Shaping a minibinder for a bacterial DUF6933 protein

A phenylalanine sits among arginines, a histidine and a lysine on one helix of the target, a bacterial DUF6933 domain-containing protein. Its ring is part of the site addressed here by a 64-residue minibinder with two helices.

Target sequence: MILYLTKETIETYKVKMPYEMRRFHKKLANSLIEKEKGNRILEWGGKIFYFDKRKCLQVINFESKFTLFFFDFKEIEDVGEYISHYLFEIYKNNIEMKKLLEKYFVESPILCLSSLKDKSIIATLNYTQRAFADNGDRFYDFIQNGILKTIEINKKINFEYLFSKKVENKTEYFYSNEMFEETLKKRYKSKD

Starting binder: NKEEIEEDIEEFDEILDKILEAIRKAIKNKGISPSFKRIKLKKYIKMFFLALKLFIKEIKEIMQ

A model of the two together, with the target as the first chain:
């Protein structure tokens, strides 16, 4: 998988880009990026945000706009485990999606880092944070007994919020979970 | 050259150590189901073979 990060995110997390890596690490990262680049279901955009004075990371899937918020996110090297953790938690009661997610993570098991230059994805990242507020929801509303309900946040954004895309000068509306599920079904269907 | 091979061995060894640590943590994690542990293991094994494939390719190119 490729995670494309905004400039501010790279600077704040002190991310080491492939061109800054040692010889073999750089070659491995570049080989996987070249192989997977353009396969939008394997591509994610990432942007830092702040909640309760703590560094947090938002990620969004290029194909489906499936969005995850990682609160109090400390180490960029943990991001791959955060993506897999939340996807399996969200779909824990969905046997079909658990099988599709297995194929997804086995197809692309290494997460590589790159710079985010896609203006549409940058705009979607910025919009998604405002969309939560525009629907009258706040992250503070998910605090129960001093605990932030992060799985509920990450379900609500994908299952209950409409995203939009332009198709031939028309705006189409969709739920990002449905697009993510449909894309994985199309990619891995009939493969058991 | 000899130094390039030794650097690649060191880097590959570090990648292997990270994969082995990830496998150990997954086995010990009581908060995930046995089926999810198997999925993590499949993922980490695939990581190893991708890194190994590139490592073998790089060693062959250096020894030419």
């Amino acid at each position: 998988m490729i995670l494309y990060l905004t400039k501010e995110t790279i600077e704040t997390y002190k991310v080491k880009m492939p061109y800054e890596m040692r010889r073999f690490h750089k070659k491995l990262a570049n080989s996987l990026i070249e192989k997977e680049k353009g396969n939008r279901i394997l591509e994610w955009g990432g942007k830092i945000f702040y909640f309760d004075k703590r560094k947090c990371l938002q990620v969004i899937n290029f194909e489906s706009k499936f969005t995850l918020f990682f609160f109090d996110f400390k180490e960029i090297e943990d991001v791959g485990e955060y993506i897999s953790h939340y996807l399996f938690e969200i779909y824990k009661n969905n046997i079909e999606m658990k099988k599709l997610l297995e194929k997804y993570f086995v197809e692309s098991p290494i997460l590589c880092l790159s710079s985010l230059k896609d203006k549409s994805i940058i705009a979607t990242l910025n919009y998604t944070q405002r969309a939560f507020a525009d629907n009258g929801d706040r992250f503070y509303d998910f605090i129960q007994n001093g605990i932030l309900k992060t799985i509920e946040i990450n379900k609500k954004i994908n299952f209950e919020y409409l995203f939009s895309k332009k198709v031939e000068n028309k705006t189409e509306y969709f739920y990002s979970n449905e697009m993510f599920e449909e894309t994985l079904k199309k990619r891995y269907k009939s493969k058991d | 050259n000899k130094e390039e091979i030794e650097e690649d061995i060191e880097e590959f060894d570090e990648i292997l150590d990270k994969i082995l640590e990830a496998i150990r943590k997954a086995i010990k994690n009581k908060g995930i189901s046995p089926s999810f542990k198997r999925i993590k293991l499949k993922k980490y094994i695939k990581m190893f073979f991708l890194a190994l494939k590139l490592f073998i390719k790089e060693i062959k190119e250096i020894m030419q």

All structures and binding effects here come from computation, not measurement. Each round is compared with the working design, the best so far. Substitutions are always in the binder, and target residues are marked as such.

What do E4N and E14R do to the starting design? E4 forms a salt bridge with target R23, and E14 with target R22. The calculation strongly disfavors the pair. It cannot place the variant reliably, but removing two acids and adding a positive charge beside these arginines probably spoils the charge match.

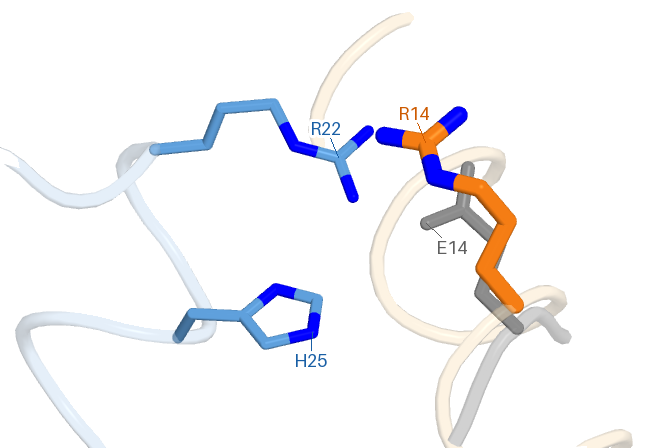
E14R near target R22 and H25, with the variant laid onto the earlier pose (old side chain gray, new orange, target residues blue). Throughout, dashed lines are the polar contacts of just the one model drawn; some don't hold up in repeat predictions, and the text doesn't count them.

How do E11W and E58D fare? E11 lies against target R22, F24 and H25, hydrogen bonding to the backbone of target residues 23 to 25 and to the histidine. E58 pairs with target R23 and K27 and touches target F24. This variant is strongly disfavored. No dependable pose emerges, though tryptophan seems unlikely to replace glutamate as a hydrogen bond acceptor.

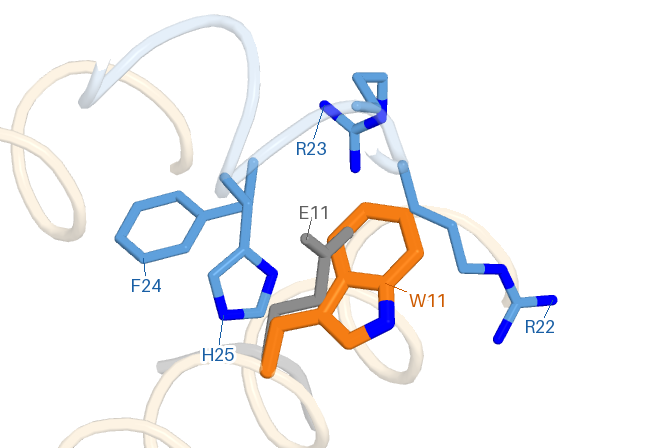
E11W beside target R22, R23, F24 and H25.

What about I39R, Y44F and E58Y? I39 touches target F88 and E102, Y44 hydrogen bonds to target E81, and E58 bridges target R23 and K27. The three are heavily disfavored by the calculation. With the pose uncertain, contacts cannot explain why.

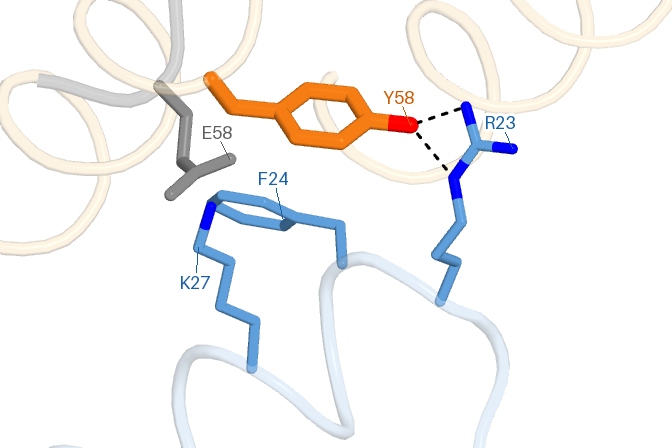
E58Y beside target R23, F24 and K27.

What follows from A51V and L54Y? A51 only grazes target F24 and L28, while L54 rests on both and on target K27. The calculation favors this pair, and both enter the working design. V51 now reaches target F24 and L28, and Y54 spreads over those two and target S31 and L32. The larger side chains probably fill spare room, although their contributions cannot be separated.

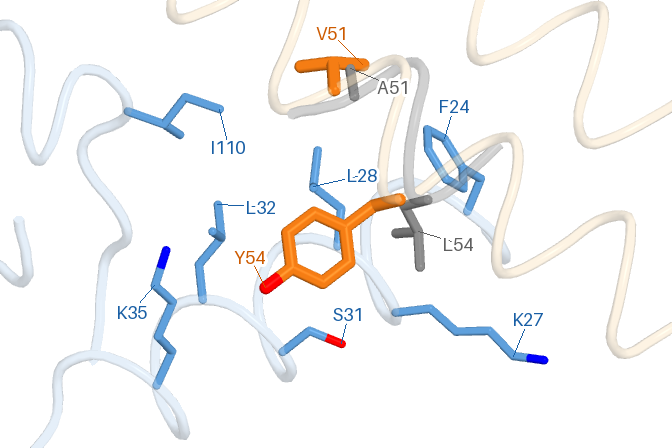
L54Y and A51V among target F24, K27, L28, S31 and L32.

Where do D8I, I39F and Y54Q lead? D8 pairs with target R23, I39 meets target F88 and E102, and Y54 covers target F24, L28, S31 and L32. The set is favored and carried forward. I8 lies against target R23 and F24, F39 adds target F105 and V106, and Q54 hydrogen bonds to target S31 while touching target F24, K27 and L28. Broader nonpolar contact and the new hydrogen bond may each help.

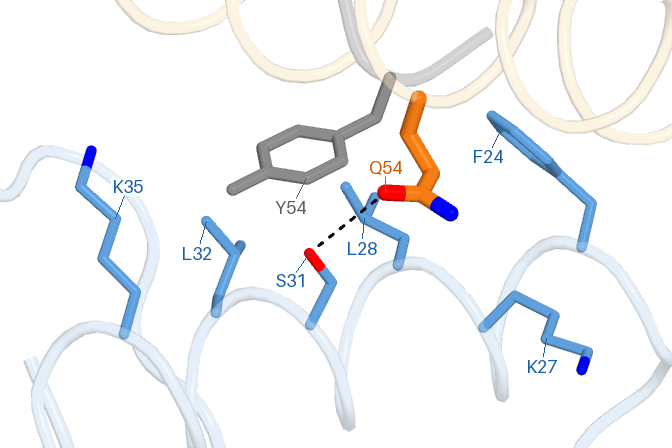
Y54Q near target F24, K27, L28 and S31.

How does the new working design respond to E11K and E14M? E11 hydrogen bonds to the backbone of target F24 and H25 and to that histidine's side chain, while E14 pairs with target R22. The change is disfavored. K11 still touches target F24 and H25 but makes no hydrogen bonds, and M14 finds no lasting partner. Losing these polar links is the likely cost.

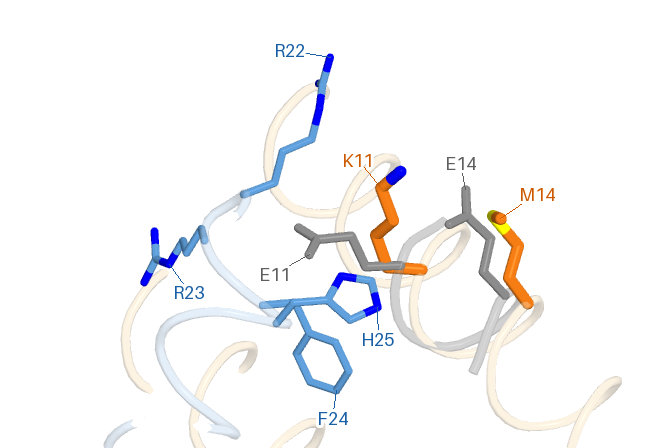
E11K and E14M beside target R22, R23, F24 and H25.

What happens with E11T, L50H and E58D? E11 holds its hydrogen bonds, L50 rests on target P109 and I110, and E58 lies along target F24 and K27. The calculation disfavors the combination. H50 adds target L32, but T11 lacks the hydrogen bonds, D58 loses target F24, and binder Q54 loses its bond to target S31. The shorter side chains at 11 and 58 may lack the necessary reach.

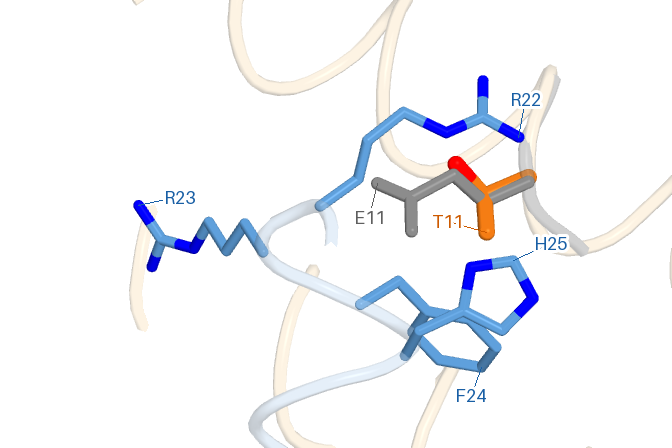
E11T with target R22, R23, F24 and H25.

And E11K with K42V and E58K? E11 bonds to target F24 and H25, K42 touches target V106, and E58 meets target F24 and K27. This round is strongly disfavored. V42 keeps its contact, but K11 drops the hydrogen bonds and K58 brings a like charge close to target K27. Two charge reversals facing a basic helix plausibly cause repulsion.

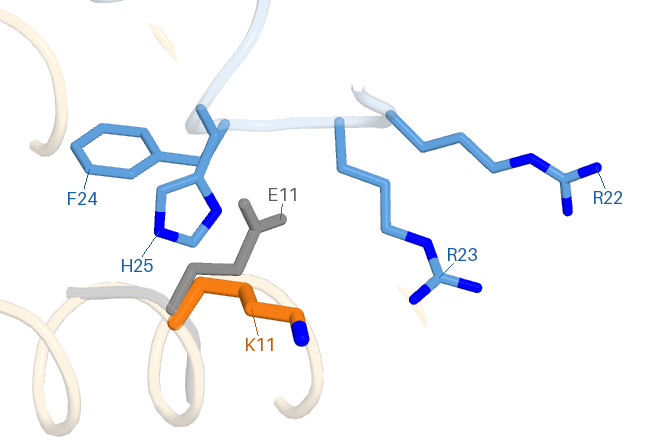
E11K near target R22, R23, F24 and H25.

What if E11K comes with F36R and I62V? Alongside E11's hydrogen bonds, F36 contacts target F88 and I62 contacts target R23. Again the calculation strongly disfavors the variant. R36 stays on target F88, V62 hardly reaches target R23, and both the position 11 hydrogen bonds and binder E14's salt bridge vanish. Those losses probably matter, as may giving up an aromatic pairing.

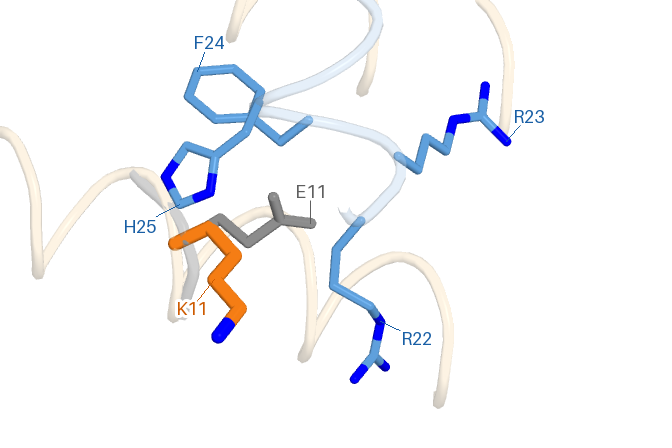
E11K facing target R22, R23, F24 and H25.

How do the nonpolar substitutions E11F and I15L compare? Both old residues touch target F24 and H25, with E11 also hydrogen bonding there. The pair comes out disfavored. L15 keeps both contacts, whereas F11 touches target R22 and F24 without any hydrogen bonds, suggesting that packing alone cannot replace the glutamate.

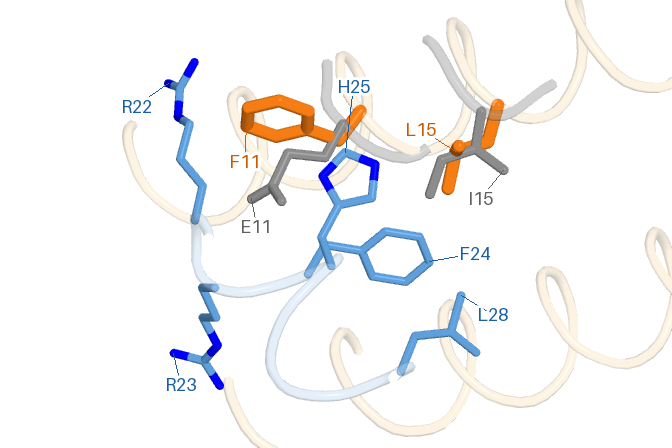
E11F and I15L near target R22, F24, H25 and L28.

What comes of E4I, K43V and K46R? E4 pairs with target R23, K43 touches target F105 and P109, and K46 meets the same proline. The calculation is indifferent, so the working design stays. I4 leans on target R23, V43 adds target V106, and R46 keeps target P109. These positions seem tolerant, though gains and losses could cancel.

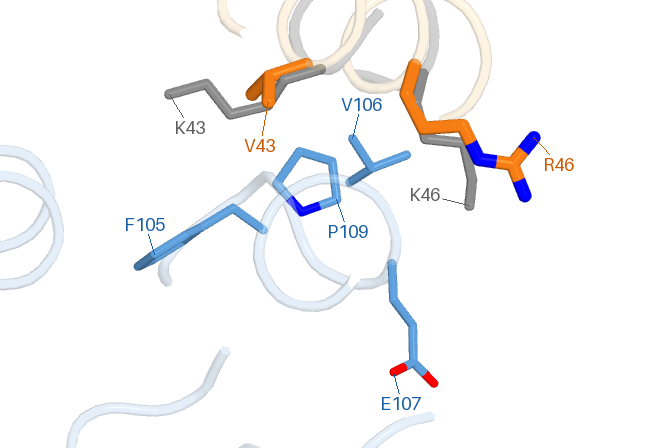
K43V and K46R beside target F105, V106, E107 and P109.

What is the effect of E11F, E14Y and K46L? E11 bonds to target F24 and H25, E14 pairs with target R22, and K46 touches target P109. Together they are strongly disfavored. F11 makes no hydrogen bonds, Y14 has no stable contact, L46 shifts to target V106, and binder I15 leaves target F24 and H25. The first helix appears to lose much of its modelled hold.

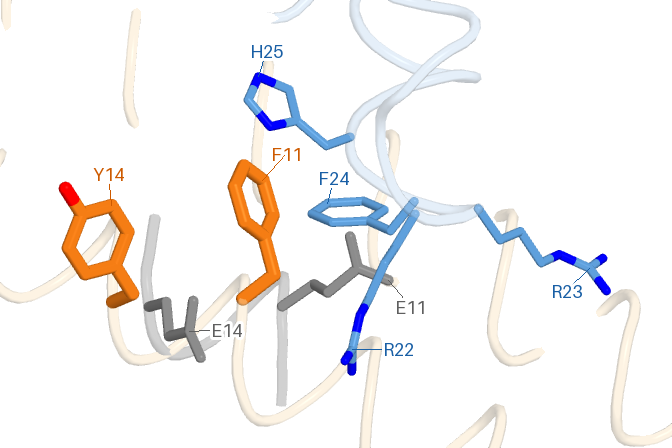
E11F and E14Y near target R22, R23, F24 and H25.

How do F39I and E58H turn out? F39 spans target F88, E102, F105 and V106, and E58 touches target F24 and K27. The calculation disfavors them. I39 no longer reaches target F105 or V106, while H58 keeps its neighbors but lacks the negative charge. Either loss could be responsible.

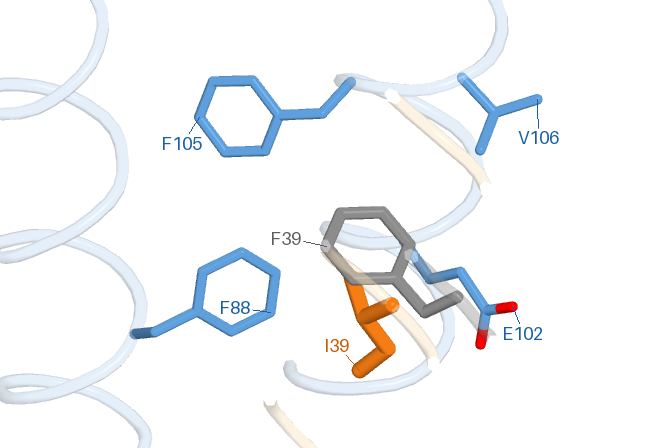
F39I among target F88, E102, F105 and V106.

What do E4D and F55Y bring? E4 forms its salt bridge with target R23, and F55 rests on target F24. They are neither favored nor disfavored, and are not kept. D4 preserves the bridge and Y55 the ring contact, which probably explains the tie.

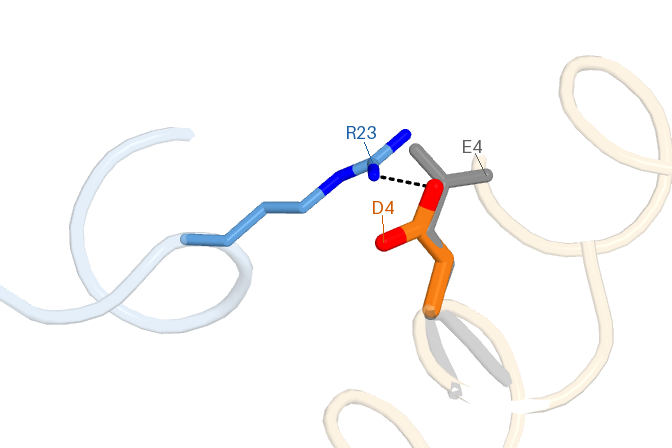
E4D beside target R23.

What about E4F and Q54R? E4 pairs with target R23, while Q54 touches target F24, K27 and L28 and hydrogen bonds to target S31. The calculation shows no clear preference, leaving the working design unchanged. R54 reproduces the glutamine's contacts and F4 merely brushes target R23, so that salt bridge looks dispensable.

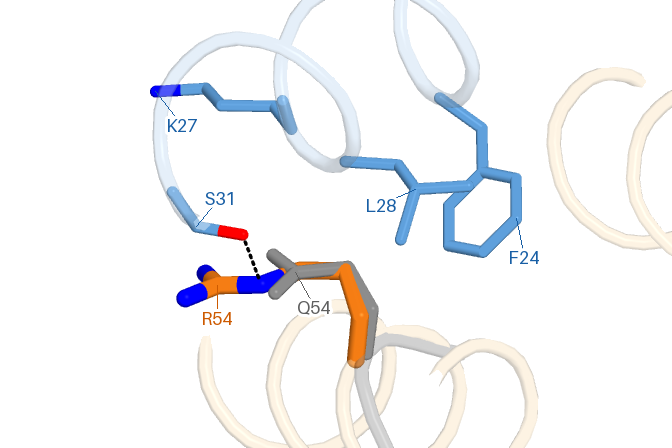
Q54R near target F24, K27, L28 and S31.

The best design overall comes from the fifth round. It carries D8I, I39F, A51V and L54Q relative to the start, is favored over it, and has a confidently predicted interface.

Final binder: NKEEIEEIIEEFDEILDKILEAIRKAIKNKGISPSFKRFKLKKYIKMFFLVLKQFIKEIKEIMQ

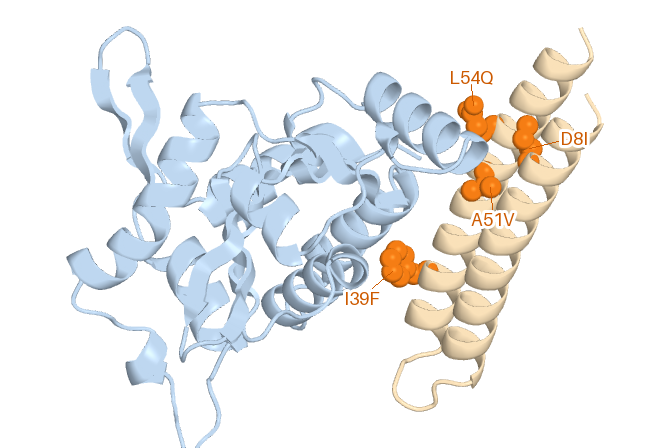
The final complex, with the target pale blue, the binder pale orange and side chains that differ from the start as orange spheres.

The predictions favor a binder that surrounds target F24 with nonpolar side chains, here I8, F12, I15, V51 and F55, and offers acids to the basic residues nearby. Glutamate at 11 has the most support, since every replacement tried belongs to a disfavored variant. Glutamates at 14 and 58 also look worth keeping, although no substitution is tested alone. At 54, glutamine or arginine can both pack and hydrogen bond to target S31.

Elsewhere, the predictions favor an aromatic ring at 39 reaching target F88, F105 and V106, while nonpolar M47 and L50 cover target P109 and I110. Binder position 4 appears the most flexible. Avoid positive charges at 11, 14 and 58, and avoid trading the hydrogen bonds at 11 for bulk.